# Mutations at the interface of a minibinder with a dehydratase

The target was a dehydratase from Hyphomicrobiales.

Target sequence: MSDQSYFELLQPGIVTQIGSHTFERREVIDFATKYDPQPFHLSDDAAKNSLFGGLCASGWHTASVWMRLNVDNGRAALIEALNYKGPPPVTGISPGVRNIRWTHPVFVGDTIRYQNTTTDKRPMASRPGWGIASSKAEGFNQDGKLVFTQEGSLFLRVD

Starting binder sequence: SDLLEFAKKSAKAMAKAWADYVNEDGDQELEAAAAVDPNGDKIISYQINGDFSEEEAKDMLRAYFKDEGYSDEQIEELIDDMFNS

Backbone model:
């Protein structure tokens, strides 16, 4: 029997690295063609003449890569950071990702490093036995410049 | 309003892009639902691998929005937007 649950161990301020992604030309164009076909995501000529000055990824693409990395790596990174040894934590849905911001262009060839920071935890008044863990996500390019941020939360069991 | 409908359409397009992108590899099944809150900001709810039925997901979201201080009318509008729009 563990002394502390996953919920008890989780603390604001914990930062986890969830992975990196290099935005290659073909994938940038392919994503934008499907989901965000703005000229500056599709063509060097259009992008060079834009305020961005170069071919860049859709913001939706940047956020989608975060979701992929979060799904693949997020739980394991927190388990390791907490040195949690108990049974697998029981999590629920995410009730919301909010306040998505794209703070700098992601150019073809950029490598973005993504991290999550736990910002809060609280038990749910309206659903006993469950709590909410909140976090912010950040992406940084190879020069350390913030390119992406958002806020999110996840249901989890408190016991 | 026209601004609200544009915001809803944008949020749903993003939720679809997330789901398509994550599901492309076939290892995981992301379900995402989008709404726009009273301030016009996007909310994107999601679950992985369908652990909760739609009705269970709605109940969890109702509890969350209630604890966040939304009125019953606002909660049902958000739920309807996420699951029926």
């Amino acid at each position: 029997m563990s002394d502390q649950s996953y919920f008890e161990l989780l603390q604001p301020g914990i930062v986890t690295q969830i992975g990196s992604h290099t935005f290659e030309r073909r994938e940038v164009i392919d994503f934008a063609t499907k989901y965000d076909p703005q000229p500056f995501h599709l063509s060097d000529d259009a992008a060079k003449n834009s305020l961005f000055g170069g071919l860049c990824a859709s913001g939706w693409h940047t956020a989608s890569v975060w979701m992929r990395l979060n799904v693949d790596n997020g739980r394991a990174a927190l388990i390791e950071a907490l040195n949690y040894k108990g049974p697998p934590p029981v999590t629920g849905i995410s009730p919301g990702v909010r306040n998505i911001r794209w703070t700098h262009p992601v150019f073809v060839g950029d490598t973005i490093r993504y991290q999550n920071t736990t910002t809060d935890k609280r038990p749910m008044a309206s659903r006993p036995g469950w709590g909410i863990a909140s976090s912010k996500a950040e992406g940084f390019n190879q020069d350390g410049k913030l390119v992406f941020t958002q806020e999110g939360s996840l249901f989890l069991r408190v016991d | 309003s026209d601004l609200l409908e544009f915001a809803k359409k944008s949020a749903k397009a993003m939720a679809k892009a997330w789901a398509d992108y994550v599901n492309e590899d076939g290892d995981q099944e992301l379900e995402a639902a989008a709404a726009v809150d009273p301030n016009g900001d996007k909310i994107i709810s999601y679950q992985i691998n369908g652990d909760f039925s739609e009705e269970e997901a709605k109940d969890m979201l109702r509890a969350y929005f209630k604890d966040e201080g939304y009125s019953d009318e606002q909660i049902e509008e958000l739920i309807d937007d996420m699951f029926n729009s």

All structures and changes in binding were computed predictions, not measurements.

## The paired strand and its flanking helices

Applied to the starting binder, V22A and I43V were predicted to be detrimental to binding. In the first helix, Val22 had rested against target Met67 and Arg68, which alanine hardly reached, and binder Asp25 lost its salt bridge to Arg68. Position 43, on the second strand, still met target Arg98, so the helix mutation seemed the likelier cause.

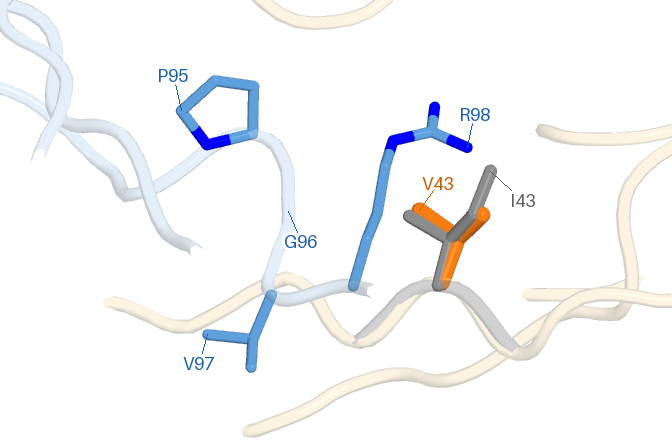
I43V beside target Val97 and Arg98, with the old side chain in gray, the new in orange and target residues in blue. Dashes in these pictures mark polar contacts in a single prediction; the text counts only contacts that most of the models share.

The predicted effect of D20M, Q47H, F52Y and Y64I was a large reduction in engagement relative to the parent sequence, the best design so far. Met20 could not keep the hydrogen bond to target Tyr35, and loop residue 52 left target Trp130. In the second helix, Ile64 retained the tyrosine's contacts with target Pro95, Ile132 and Phe155, although a branched side chain may fit there less well than a flat ring.

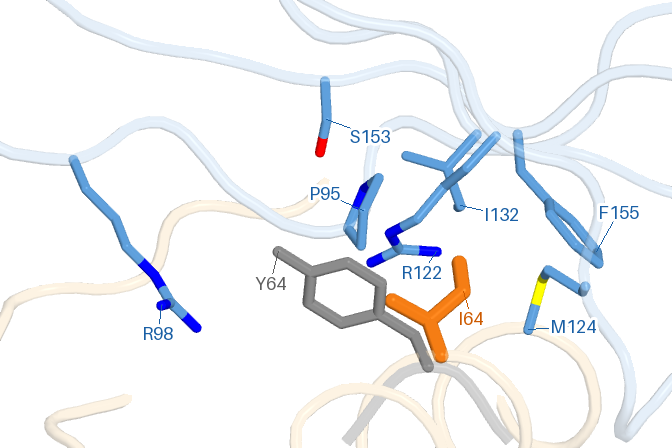
Y64I among target Pro95, Met124, Ile132 and Phe155.

The variant carrying D25E, Y46F, A63Y and D67I was predicted to engage the target less strongly than the parent sequence did. Phe46 lacked the hydroxyl that had bonded to target Asn70, and Ile67 gave up the aspartate's hydrogen bonds to target Ala125 and Ser126. Either polar loss could have contributed.

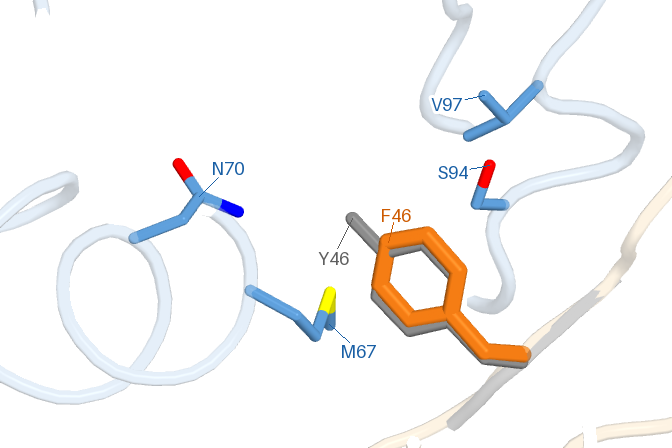
Y46F near target Met67, Asn70, Ser94 and Val97.

Together, W18F, D25Y, K42I and I43V were predicted to be beneficial for binding, and all four were carried forward. The smaller Phe18 stayed against target Ala63, Ser64 and Met67 but no longer reached Trp66 or Val97, while Tyr25 gave up the salt bridge to target Arg68. Contacts at binder positions 42 and 43 were unchanged. The backbone of binder Asp27 gained a hydrogen bond to target Asp72, though this brought like charges together, and the contacts did not clearly explain the gain.

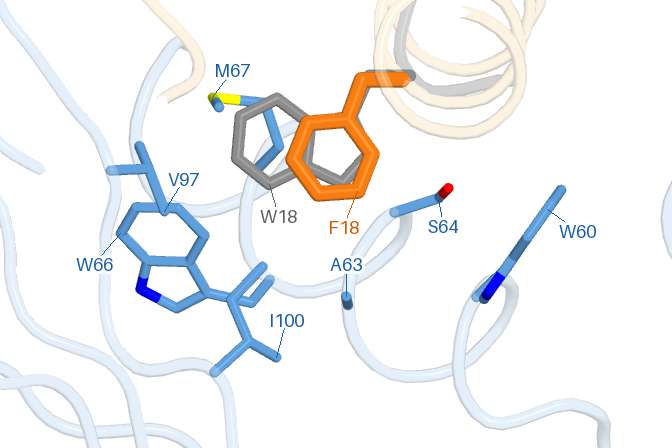
W18F among target Ala63, Ser64, Trp66, Met67 and Val97.

## The helical faces and the strand between them

The computed effect of Y21W and S45K was a sharp fall in engagement relative to the new parent sequence. Trp21 met the same target residues as the tyrosine, namely Phe31, Ser64, Val65 and Arg68. Lys45 lost the serine's hydrogen bond to the backbone of target Ser94 and its packing against Pro95, suggesting that a small polar residue suited this strand position.

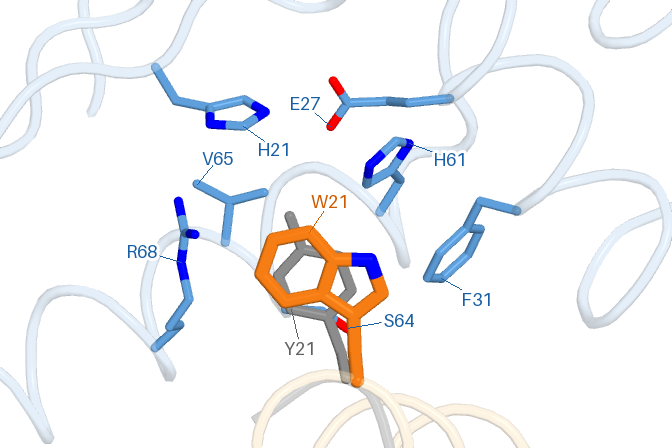
Y21W among target Phe31, Ser64, Val65 and Arg68.

The variant with Y21M, I44L, I48K and E68A was expected to bind less strongly than the parent sequence. Met21 and Leu44 kept their partners. Lys48, however, lost contact with target Val71 and a backbone bond to Gly92, and brought a positive charge near target Arg75. Ala68 lost the salt bridge to target Arg122, so electrostatics may have suffered at both sites.

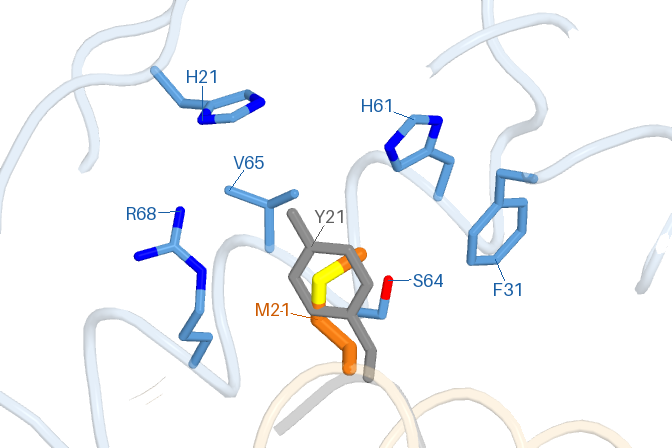
Y21M beside target Phe31, Ser64, Val65 and Arg68.

I44A and Y64R were predicted to be highly detrimental to binding. Ala44 preserved the backbone pairing with target Val97, although binder Ser45 and Ile48 lost hydrogen bonds further along the strand. Arg64 placed a charge against target Pro95, Ile132 and Phe155, a nonpolar patch that probably accommodated tyrosine better.

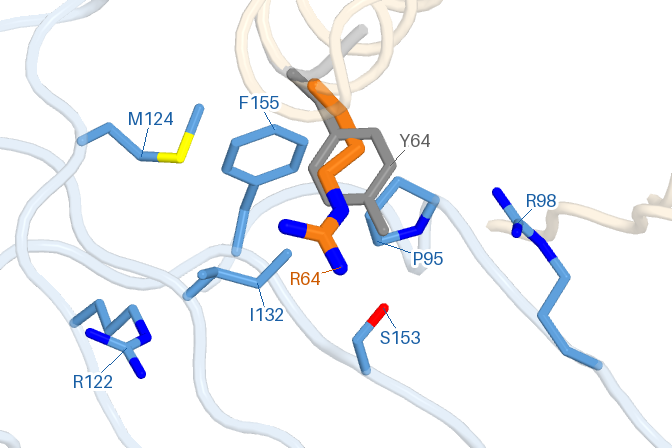
Y64R near target Pro95, Arg98, Arg122, Ile132 and Phe155.

With Y21N, Q28F, D59F and K66M, modelled engagement was reduced relative to the parent sequence. Of the tyrosine's target partners, the short Asn21 retained only Ser64, and binder Asp27 lost its hold on target Asp72. Phe28 still met target Val71, and new packing between Phe59 and target Arg127 apparently did not offset the losses.

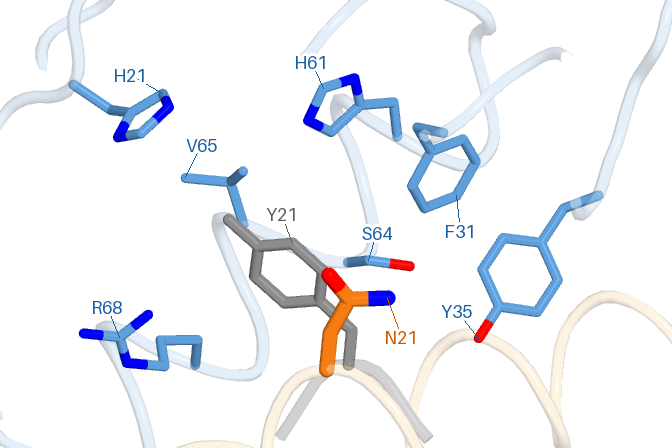
Y21N with target Phe31, Ser64, Val65 and Arg68.

The L30P and E68I variant was predicted to engage the target more weakly than the parent sequence did. Pro30 lost the leucine's contact with target Met67 and, lacking an amide hydrogen, may have disturbed the binder's first strand. Ile68, like alanine earlier, could not form the salt bridge to target Arg122.

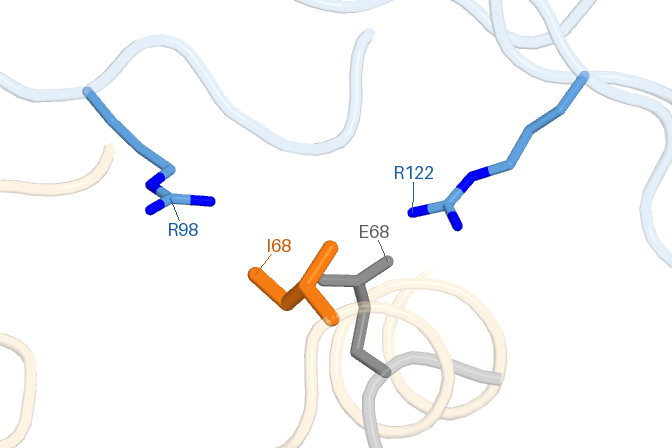
E68I beside target Arg98 and Arg122.

## The surface around target Ser64, Met67 and Asn70

In combination, F18Y, Y21W, V43L and Y64R were predicted to be strongly detrimental. Tyr18 added a hydrogen bond to target Gln150, while Trp21 and Leu43 widened their contacts. These additions may have been outweighed by the charge of Arg64 on the nonpolar patch, or by the lost backbone bond between binder Ile48 and target Gly92.

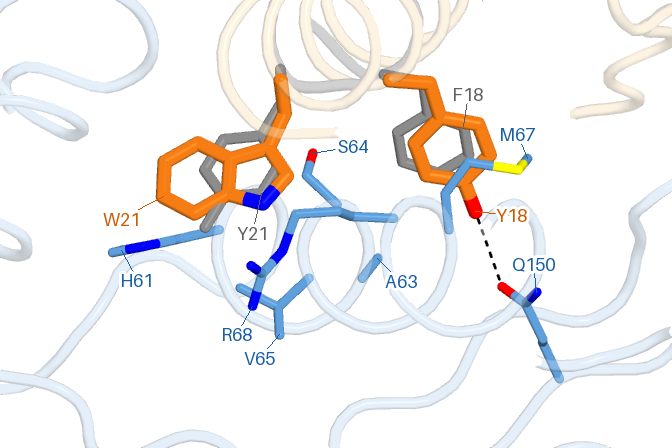
Y21W and F18Y near target His61, Ser64, Met67, Arg68 and Gln150.

The predicted effect of F18Y, Q28I, Y46F and Y64M was a large drop in engagement. Tyr18 again bonded to target Gln150 and Ile28 stayed on Val71, but Phe46 lost the bond to target Asn70. Met64 covered the same patch as tyrosine, hinting that hydrophobicity alone was insufficient there, although its effect was not isolated.

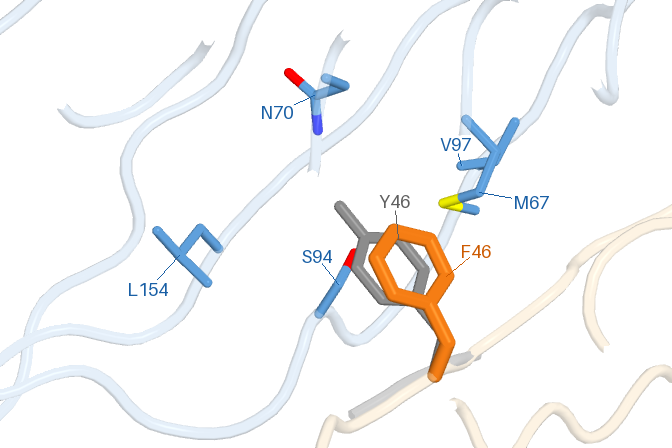
Y46F among target Met67, Asn70, Ser94, Val97 and Leu154.

The V43T and Y46F variant was computed to bind less strongly than the parent sequence. Thr43 only grazed target Arg98, against which valine had packed. Phe46 kept its packing and its backbone bond to target Ser94 but not the bond to Asn70, again consistent with a useful role for the hydroxyl.

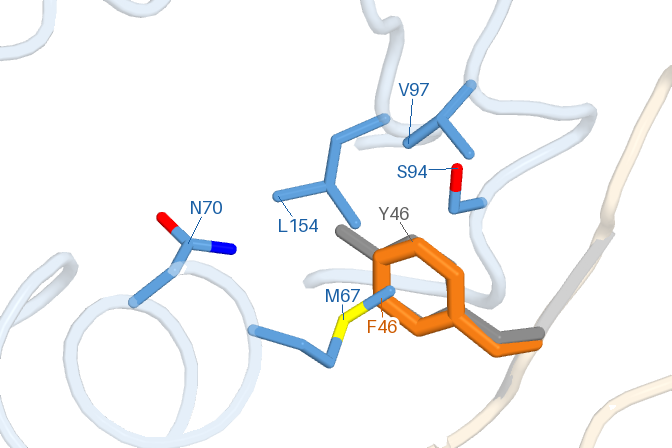
Y46F beside target Met67, Asn70, Ser94 and Val97.

F18T and A63D were predicted to be beneficial for binding, and both entered the parent sequence. Thr18 exchanged ring packing against target Ala63 and Ser64 for a hydrogen bond to Ser64, while still touching Met67. Binder Asp63 kept the alanine's contact with target Ser126 and added a salt bridge to Arg127. Either new polar interaction could have helped.

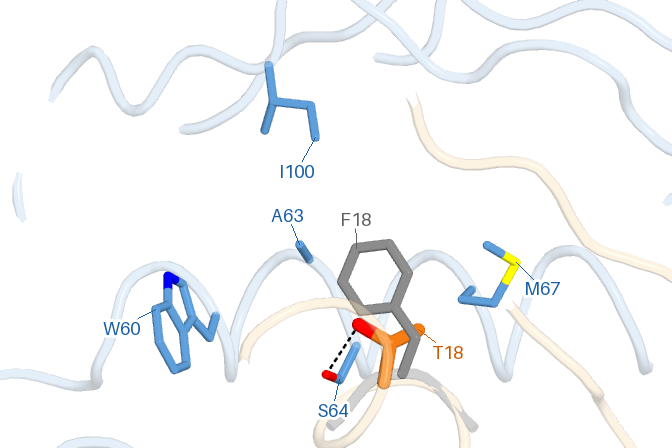
F18T near target Trp60, Ala63, Ser64 and Met67.

With T18F and G26S, predicted engagement was comparable to that of the parent sequence, which was retained. Phe18 restored the ring packing at the cost of the bond to target Ser64, and Ser26 added a hydrogen bond to target Asp72. This pointed to A63D as the source of the preceding gain, unless Ser26 had masked a loss at position 18.

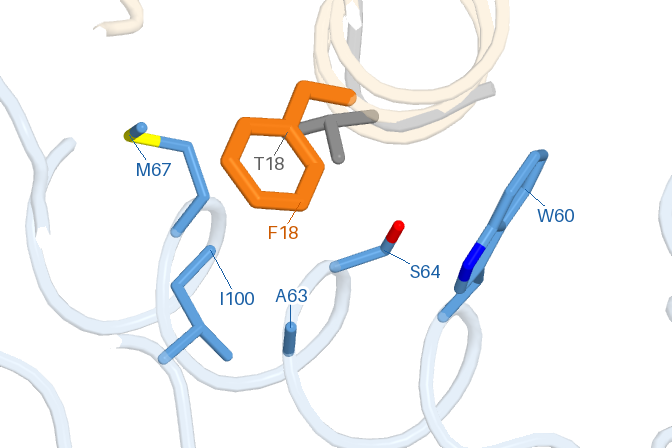
T18F near target Trp60, Ala63, Ser64 and Met67.

The Y46K and Y64V variant was predicted to engage the target far less strongly than the parent sequence did. Lys46 kept its backbone pairing but lost target Asn70 and Val97. Val64 still touched the nonpolar patch, though presumably it filled the space less well than tyrosine.

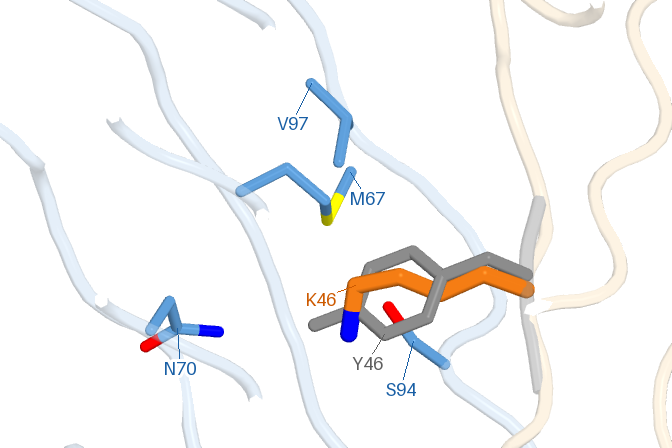
Y46K among target Met67, Asn70, Ser94 and Val97.

## The interface as a whole

The best design arose from the F18T and A63D variant and was predicted to bind far better than the start, with a confidently modelled interface. Its net mutations were W18T, D25Y, K42I, I43V and A63D.

Final binder sequence: SDLLEFAKKSAKAMAKATADYVNEYGDQELEAAAAVDPNGDIVISYQINGDFSEEEAKDMLRDYFKDEGYSDEQIEELIDDMFNS

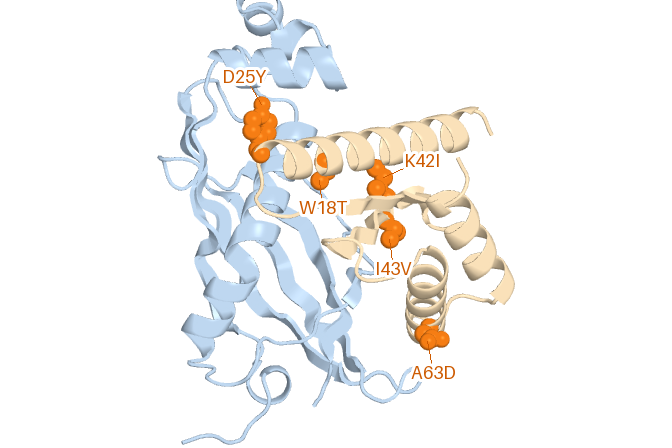
The final complex, with the target in pale blue, the binder in pale orange and side chains that differ from the start as orange spheres.

Because mutations always came in groups, the preferences of single positions remained inferences. The predictions favored a central binder strand paired with target Ser94 and Val97, carrying a small polar Ser45, nonpolar residues at 43 and 48, and Tyr46 bonded to target Asn70. In the binder's first helix they favored Tyr21 and Val22 against the target's helical face, while position 18 accepted threonine or phenylalanine. In the second helix they favored Tyr64 on target Pro95, Ile132 and Phe155, with acidic binder residues at 63, 67 and 68 facing target Arg122, Ser126 and Arg127.

The predictions argued most strongly against replacing binder Tyr64, since every variant that did so fared far worse. They also disfavored variants that replaced binder Tyr21 or Tyr46, removed the charge at 67 or 68, or introduced lysine at 45 or 48 or proline at 30.